Interviewer: The target is an Immunity protein 30 domain-containing protein from Flavobacterium. We have two sequences to start from.
Target sequence: MNIKKLFSFSKKAKIFNLFDKAIETKSSEILLKALHFVFKEQIDLDYVNYFMRLLPEAWHEEHEEIINLIWLHNLNDDVFSDVLYLIAVNPETYRKYDDENESTLRKCIHVLREINSEKSNLYIEKLKSLNNPNVYFALENYN
Starting binder: SRRAHRLKRALRAVERLEAMPDEDLDRQRDKSIDLLEKKLRHRSRELARLVPEILVFYRSQPISAFREFLERLREAVREAYEREVAEGERRAA

Predicted starting complex, target first:
């Protein structure tokens, strides 16, 4: 085990402790502290469980940034398809911070397309039926 | 204010991009370029013919050039945020 891997284990334990605390207390402030460190790190499959637990929560405003980490690190697991659709169709609950460009919605679509499962593609078809220009804009890359 | 909140969130997002290791930041750039290529090809025949040249130029830039862009973006967003906060304080006074 090299020295960089040992430092990574130490920082990962700190991040996960902060994630545990943020979820337990529903604290957006503690989540921000955790995320301060996450973007510097190598993201692996151990993060999937935490992202799954955080994404459906309404007490924070970090949905876009978590989805970007999934997209960036190719964590294209079908386990995310349901919650990505939930966020996409519930702007008032999960993405009130989005402006008219709806960047969080567009990132949900990018990840759903990269998952490319039967379920994720069904969700894409449902999103097309909403007649929202931002859905079409995000899908131009795939159609 | 709602605008100040959005600017604070944008500032945090840029800072998070700046914190990424070069490998991750380069991958972020590559994903954005792939999306741009597909959009340009669908917009017009004239743009479709230019797309390979545009992408070669954009991809040829070193990661340091993208970091310089992020630095300028962070400063612009910070200044906009500070102006919005200052205007809110003047209205409250």
């Amino acid at each position: 085990m090299n020295i960089k891997k040992l430092f990574s284990f130490s920082k990962k334990a700190k991040i996960f402790n902060l994630f545990d605390k943020a979820i337990e207390t529903k604290s957006s402030e503690i989540l921000l502290k955790a995320l301060h460190f996450v973007f510097k790190e190598q993201i692996d499959l151990d993060y999937v469980n935490y992202f799954m637990r955080l994404l459906p929560e309404a007490w924070h405003e970090e949905h876009e940034e978590i989805i970007n980490l999934i997209w960036l690190h190719n964590l294209n697991d079908d386990v995310f398809s349901d919650v990505l659709y939930l966020i996409a169709v519930n702007p008032e609950t999960y993405r009130k911070y989005d402006d008219e460009n709806e960047s969080t919605l567009r990132k949900c679509i990018h990840v759903l397309r990269e998952i490319n499962s039967e379920k994720s593609n069904l969700y894409i078809e449902k999103l097309k039926s909403l007649n929202n220009p931002n859905v079409y804009f995000a899908l131009e890359n795939y159609n | 204010s709602r605008r100040a909140h959005r600017l604070k969130r944008a500032l945090r997002a840029v800072e998070r991009l700046e914190a990424m290791p070069d490998e991750d930041l380069d991958r972020q750039r590559d994903k954005s370029i792939d999306l741009l290529e597909k959009k340009l090809r669908h917009r017009s025949r004239e743009l479709a013919r230019l797309v390979p040249e545009i992408l070669v130029f954009y991809r040829s830039q070193p990661i340091s050039a993208f970091r310089e862009f992020l630095e300028r973006l962070r400063e612009a967003v910070r200044e906009a945020y500070e102006r919005e906060v200052a205007e809110g304080e003047r209205r409250a006074a």
How does this small helical binder sit on the target?

Designer: Two helices do most of the work. On helix 1, the binder's His5 and Arg9 reach the target's Glu61, and Arg16 forms salt bridges with Glu62 and Glu65. In the loop that follows, Met20 packs on the target's Phe39 and Leu72. On helix 2, Arg27, Gln28, Lys31 and Leu35 run along a stretch from Asn68 to Asn74, and Lys31 also pairs with Glu114. Bear in mind that the structures and the direction of every binding change are computer predictions, with no measurement to confirm them.

Interviewer: Trial 1 makes two replacements, Ala19 to Gly and Leu36 to Ile. Does this variant hold on to the target more tightly?

Designer: Ala19, near the end of helix 1, packs on the target's Lys40, while Leu36 on helix 2 has no steady contact. As for a tighter hold, seemingly not; the predicted grip loosens greatly, and the starting design remains the parent sequence. The variant's modelled pose is too uncertain to read contacts from. Glycine may loosen the end of the helix, but the two changes can't be separated.

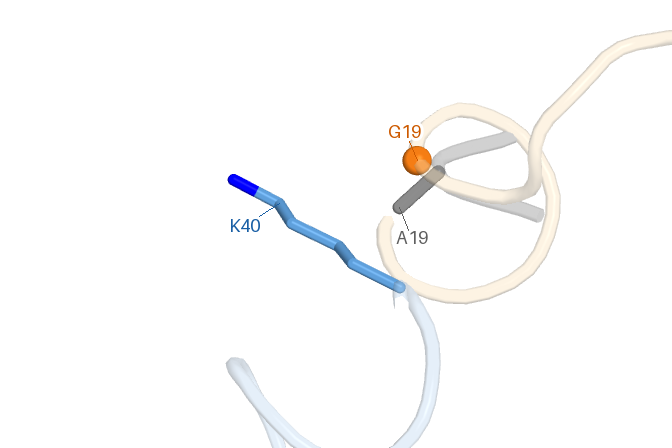
Ala19 to Gly beside the target's Lys40, with the old side chain in gray, the new one in orange and the target's residues in blue. Each close-up shows one of several predicted models, with close polar atoms joined by dashes; some don't hold up in repeat predictions, and the text doesn't count them.

Interviewer: Trial 2 combines Arg12 to Gln, Arg16 to Asn and Leu35 to Ile. Is binding lower or higher afterwards?

Designer: Arg12 packs on the target's Leu32. Arg16 packs on Phe39 and Glu65 and has those two salt bridges. Leu35 packs on Trp71, His110 and Asn141. Predicted binding is higher, so this becomes the parent sequence. Gln12 keeps Leu32, Asn16 hydrogen-bonds to His36 and Glu65 while still packing on Phe39, and Ile35 now packs on Asn68, Trp71, Leu72 and Lys107. The whole pose shifts: Arg9 gains a salt bridge with Glu62, Gln28 takes hold of Leu72, and Arg27 lets go of Leu72 and His73. With three changes and a shift, no single one earns the credit.

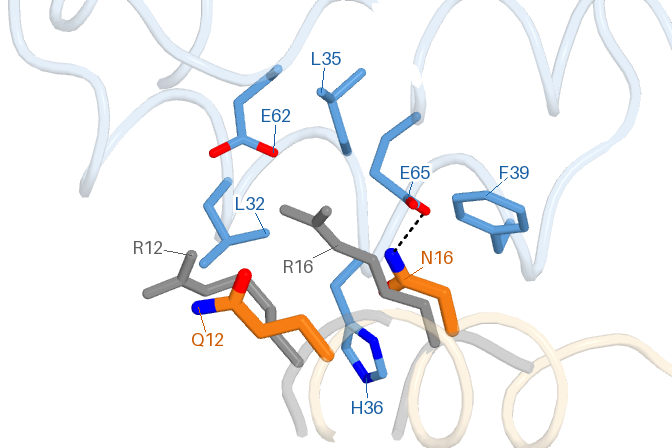
Arg16 to Asn and Arg12 to Gln, near the target's Leu32, His36, Phe39, Glu62 and Glu65.

Interviewer: Trial 3 has Glu37 to Asp and Lys38 to Gln. Should I expect that to leave binding intact, or change it?

Designer: Glu37 has no steady contact. In the shifted pose, Lys38 packs on the target's Arg106, with the like charges of Arg106 and Lys107 close by. The prediction is that binding stays about intact, and the parent sequence is kept. Gln38 still packs on Arg106 and adds a hydrogen bond to Lys107. Removing a like charge ought to help a little, yet no clear gain appears, and the contacts don't say why.

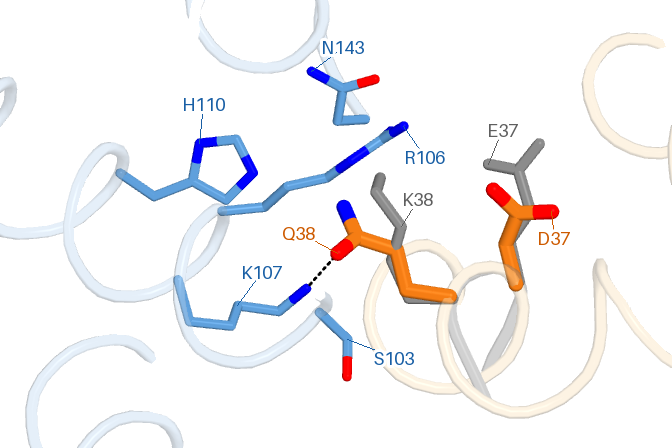
Lys38 to Gln and Glu37 to Asp, near the target's Arg106 and Lys107.

Interviewer: In trial 4, Arg2 becomes Phe, Arg6 becomes Glu and Lys38 becomes Arg. How does this variant bind compared with the parent sequence?

Designer: Arg2 lightly touches the target's Lys96 and Asp98. Arg6 packs on Asp99 and forms a salt bridge with Glu100. Lys38 is as before. The variant is predicted to bind far more weakly, so the parent sequence stands. Phe2 has no steady contact, Glu6 only brushes Tyr97, and Arg38 still packs on Arg106 in a shifted pose. A likely contributor is Glu6, which brings negative charge to an acidic loop.

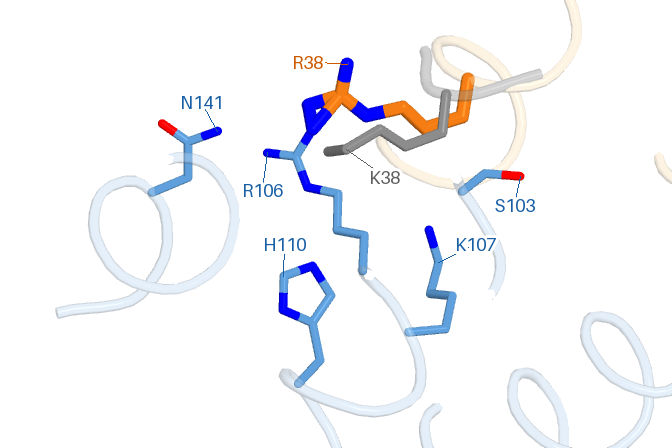
Lys38 to Arg, near the target's Arg106 and Lys107.

Interviewer: Trial 5 brings Arg6 to Ile, Leu17 to Ala and Ala19 to Ile. Does it hold on more tightly?

Designer: Arg6 has its salt bridge with Glu100, Leu17 grazes the target's Leu72, and Ala19 packs on Lys40. Seemingly it doesn't; the grip is predicted to loosen greatly, and the parent sequence is unchanged. The model settles on no trustworthy pose, so new contacts can't be described. One possible reason is that Ile19 is too bulky where a small alanine sits, but the trial doesn't isolate it.

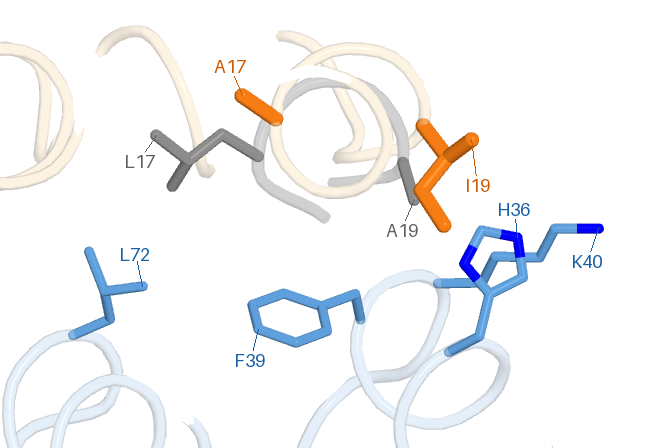
Ala19 to Ile and Leu17 to Ala, near the target's Phe39, Lys40 and Leu72.

Interviewer: Trial 6 makes Arg6 to Asn, Glu15 to Lys and Asn16 to Gln. Is binding lower or higher?

Designer: Arg6 holds Asp99 and Glu100, Glu15 lightly touches the target's His36, and Asn16 hydrogen-bonds to His36 and Glu65 while packing on Phe39. Predicted binding is much lower, and the parent sequence stays. Asn6 only grazes Asp99, Lys15 has no steady contact, and Gln16 keeps Phe39 but loses both hydrogen bonds. Glutamine carries the same amide as asparagine on a longer side chain, so length may matter at position 16.

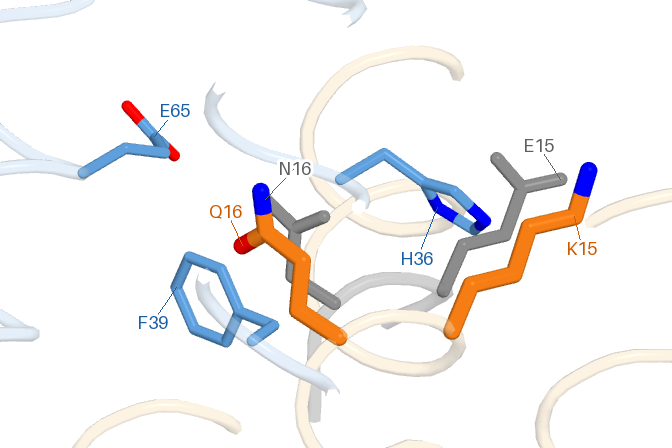
Asn16 to Gln and Glu15 to Lys, near the target's His36, Phe39 and Glu65.

Interviewer: Trial 7 has Arg6 to Lys, Ala13 to His and Lys31 to Val. Would you expect binding to stay intact, or change?

Designer: Arg6 is as before, and Ala13 slightly touches the target's Glu65. Lys31 does much more: it packs on Trp71 and Leu72, hydrogen-bonds to Trp71's backbone and to Asn74, and pairs with Glu114. Binding is predicted to change, much for the worse, so the parent sequence remains. No reliable pose emerges. Valine can't replace lysine's charge or hydrogen bonds, which is a plausible part of the loss.

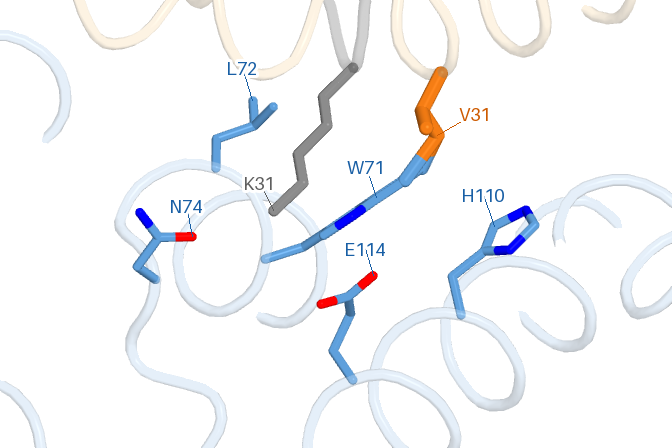
Lys31 to Val, near the target's Trp71, Leu72, Asn74 and Glu114.

Interviewer: Trial 8 combines Arg9 to Asn, Met20 to Ala and Ile35 to Phe. How does it compare?

Designer: Arg9 hydrogen-bonds to the backbone of the target's Glu61, pairs with Glu62 and packs on Tyr97. Met20 packs on Phe39 and Leu72, and Ile35 on Asn68, Trp71, Leu72 and Lys107. The variant is predicted to bind far more weakly than the parent sequence, which is retained. Its pose is unreliable. All three positions carry real contacts, and asparagine lacks the charge that pairs Arg9 with Glu62, but the blame can't be divided.

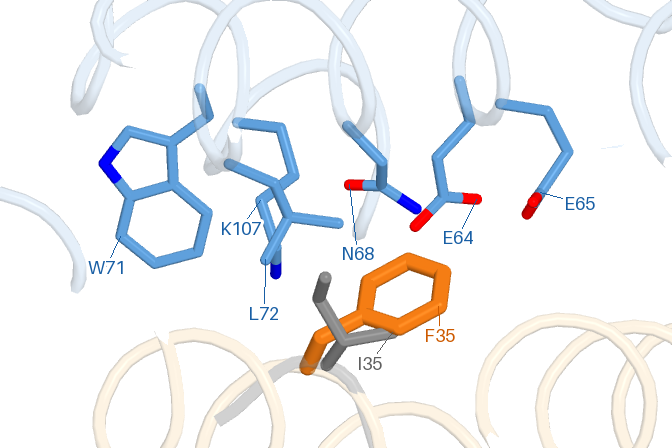
Ile35 to Phe, laid onto the earlier design's pose, near the target's Asn68, Trp71, Leu72 and Lys107.

Interviewer: Trial 9 makes Gln12 to Lys, Asn16 to Tyr and Ile35 to Leu. Does it grip more tightly?

Designer: Gln12 packs on the target's Leu32, Asn16 holds His36, Glu65 and Phe39, and Ile35 sits among Asn68, Trp71, Leu72 and Lys107. Seemingly not; the predicted grip is far looser, and the parent sequence doesn't change. Again, the pose can't be trusted. Tyrosine is much larger than asparagine, so crowding at position 16 is a reasonable suspicion, though only that.

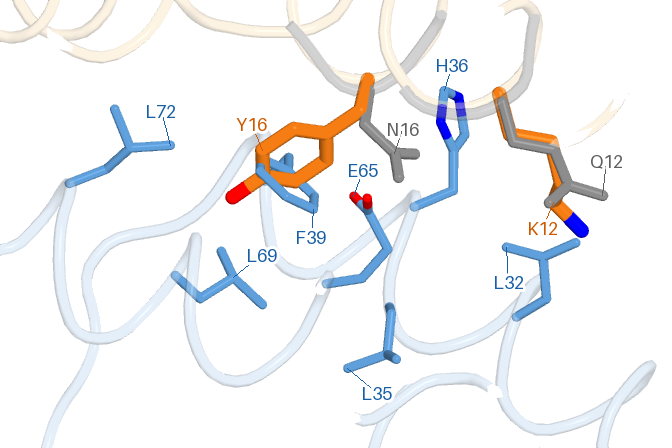
Asn16 to Tyr and Gln12 to Lys, laid onto the earlier design's pose, near the target's Leu32, His36, Phe39 and Glu65.

Interviewer: Trial 10 has Arg6 to Ile and Ser32 to Val. Is binding lower or higher?

Designer: Arg6 packs on the target's Asp99 and pairs with Glu100, while Ser32 just touches Leu72. Predicted binding is higher, and this variant becomes the parent sequence. Ile6 only skims Tyr97 and Asp99, and Val32 touches Leu72 as lightly as serine did. Elsewhere, Arg2 hydrogen-bonds to Lys96's backbone and Lys39 packs on Glu64. These contacts don't really explain a gain that comes despite a lost salt bridge. Since Ile6 also appears in trial 5, it now looks a less likely culprit there.

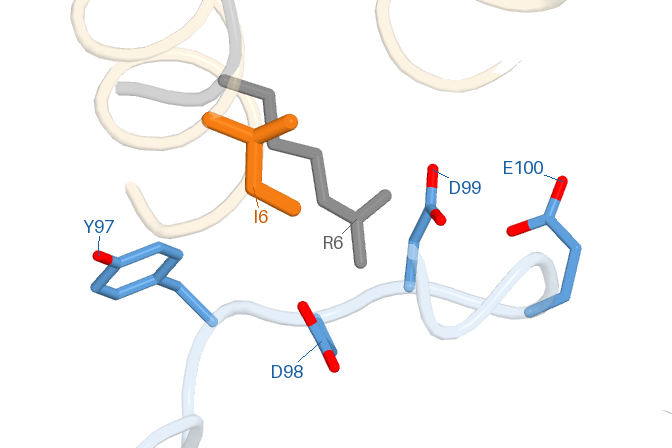
Arg6 to Ile, near the target's Tyr97, Asp99 and Glu100.

Interviewer: Trial 11 brings Asn16 to Arg, Leu17 to Gly and Gln28 to Glu. Is binding left intact, or changed?

Designer: Asn16 has its contacts with His36, Glu65 and Phe39. Leu17 lightly touches the target's Phe39 and Leu72, and Gln28 packs on Leu72 and hydrogen-bonds to its backbone. Binding is predicted to change, much for the worse, and the parent sequence holds. The pose shifts: Arg16 turns to the backbones of Val38 and Phe39, Gly17 touches nothing steadily, Glu28 swaps Leu72 for Asn74, and His5 loses its contacts. Glycine's missing side chain may contribute, but the three changes are entangled.

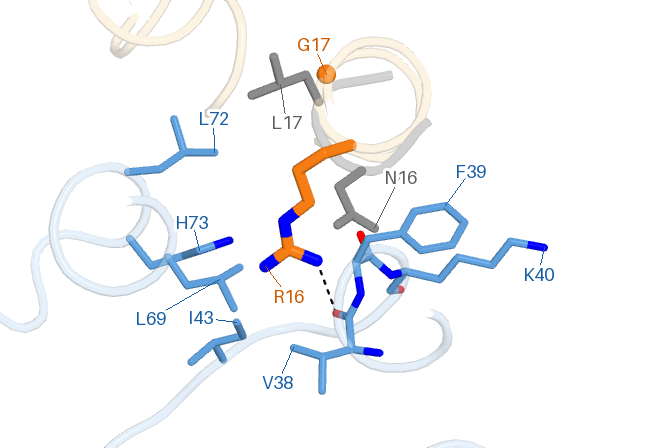
Asn16 to Arg and Leu17 to Gly, with the old binder laid onto the new pose, near the target's Val38, Phe39, Leu72 and His73.

Interviewer: Trial 12 makes Glu15 to Leu, Asp24 to Ile and Arg43 to Tyr. How does it bind against the parent sequence?

Designer: Glu15 touches the target's His36 lightly, Asp24 hydrogen-bonds to Gln42, and Arg43 packs on Asp99 and pairs with both Asp99 and Glu100. The prediction is that it binds about as the parent sequence does, so nothing is carried forward. Leu15 still grazes His36, Ile24 packs on Gln42 and His73, and Tyr43 barely meets Glu100. Arg2 now pairs with Asp99, which may offset part of what Arg43 gave.

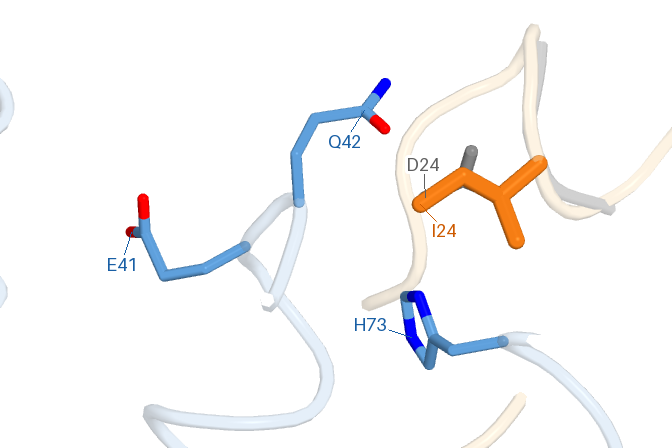
Asp24 to Ile, near the target's Gln42 and His73.

Interviewer: Trial 13 has Arg43 to Gln and Ile63 to Leu. Is the hold any tighter?

Designer: Arg43 has those acidic partners, and Ile63, on helix 4, has no steady contact with the target. Seemingly not; the predicted grip stays similar, and the parent sequence is kept. Gln43 hydrogen-bonds to Asp99, and the neighbouring His42 packs on Glu100. A polar side chain may be enough to keep some of the contact here.

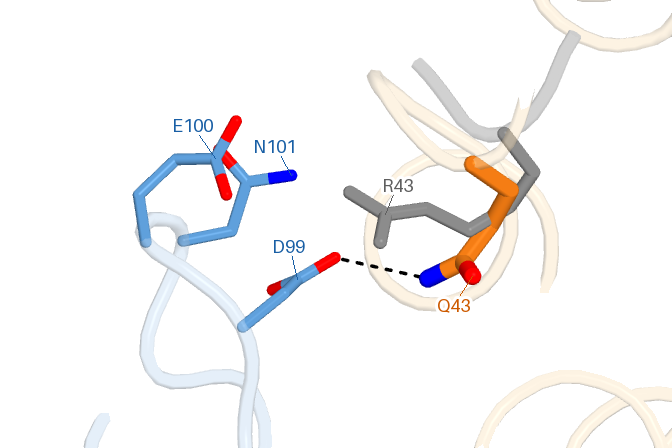
Arg43 to Gln, near the target's Asp99 and Glu100.

Interviewer: Trial 14 combines His5 to Ser and Met20 to Trp. Lower or higher?

Designer: His5 hydrogen-bonds to the target's Glu61 and packs on Tyr97; Met20 packs on Phe39 and Leu72. Predicted binding is much lower, and the parent sequence stays. Ser5 has no steady contact, while Trp20 keeps Leu72, gains His73 and loses Phe39. Pro21 also loses Lys40. Serine is probably too small to replace histidine's contacts, though the tryptophan may matter as much.

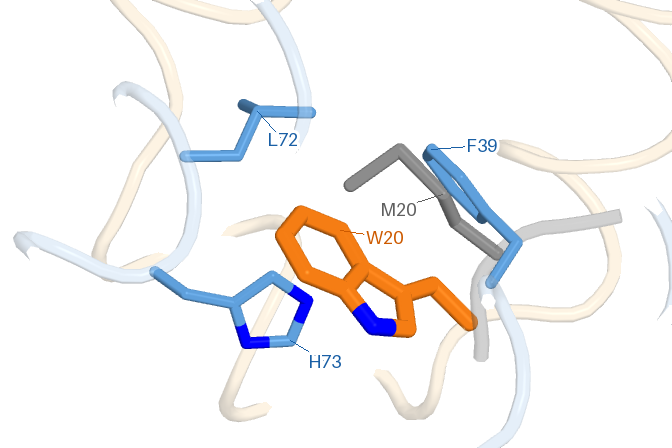
Met20 to Trp, near the target's Phe39, Leu72 and His73.

Interviewer: Trial 15 makes Gln12 to Phe and Asn16 to Ile. Intact, or changed?

Designer: Gln12 packs on the target's Leu32, and Asn16 has its two hydrogen bonds and Phe39. Binding is predicted to change, much for the worse, so the parent sequence remains. Phe12 packs on Leu32 and Glu65, and Ile16 keeps only Phe39. Isoleucine's side chain can't hydrogen-bond, which probably costs something beside His36 and Glu65.

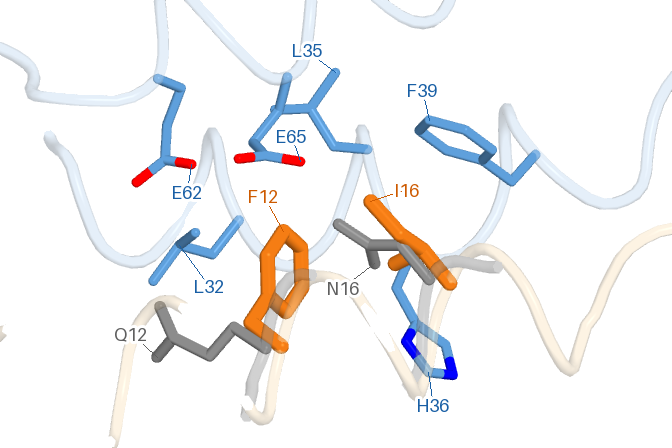
Asn16 to Ile and Gln12 to Phe, near the target's Leu32, His36, Phe39 and Glu65.

Interviewer: Trial 16 has Ile6 to Ala, Lys38 to Ser and Glu89 to Ala. How does it compare?

Designer: Ile6 skims the target's Tyr97 and Asp99, Lys38 packs on Arg106 and Asn143, and Glu89 has no steady contact. It's predicted to bind much as the parent sequence does, which therefore stays. Ala6 touches nothing steadily. Ser38 packs on Arg106, hydrogen-bonds to Lys107 and, through its own backbone, to Asn101. Glu37 also pairs with Arg106. Losses and gains may simply balance.

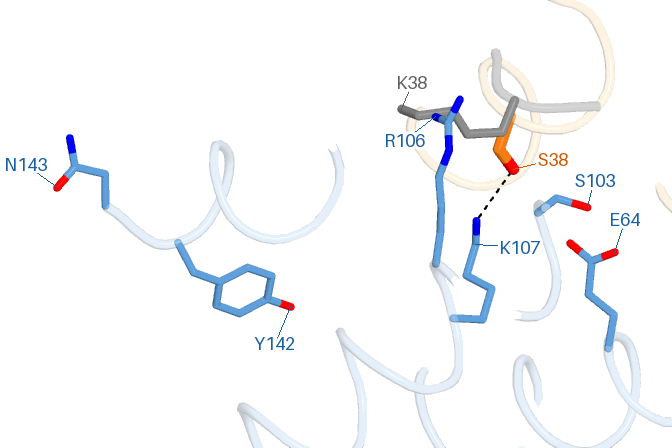
Lys38 to Ser, near the target's Arg106, Lys107 and Asn143.

Interviewer: Which design is the best overall, then?

Designer: The one from trial 10, predicted to bind far more strongly than the starting design. It carries Ile6, Gln12, Asn16, Val32 and Ile35.
Final binder: SRRAHILKRALQAVENLEAMPDEDLDRQRDKVIDILEKKLRHRSRELARLVPEILVFYRSQPISAFREFLERLREAVREAYEREVAEGERRAA

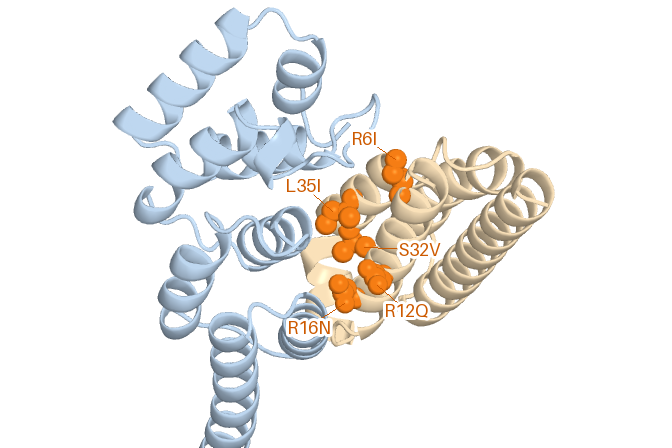
The whole final complex, with the target in pale blue, the binder in pale orange and the side chains that differ from the start as orange spheres.

Interviewer: So what does this target want from a binder?

Designer: The predictions favor a compact, polar asparagine at position 16, able to hydrogen-bond to the target's His36 and Glu65 while resting on Phe39. Every variant with Gln, Tyr, Arg or Ile there fares far worse, though always alongside other changes. They also favor His5 and Arg9 by Glu61 and Glu62, Met20 over Phe39 and Leu72, and Lys31 among Trp71, Asn74 and Glu114. Ile35 suits the patch around Trp71 and Leu72, and Gln28 holds Leu72.

What to avoid is less certain, because the edits come in groups. Still, glycine or isoleucine at position 19, a cut-down Leu17, and alanine or tryptophan at position 20 appear only in variants predicted to be much weaker.

Other positions look forgiving. Position 6 accepts Ile or Ala, position 38 accepts Gln or Ser beside the basic Arg106 and Lys107, and position 43 accepts Tyr or Gln despite losing salt bridges. Not every charged pair is worth defending, then; the predictions favor protecting the centre of the two helices first.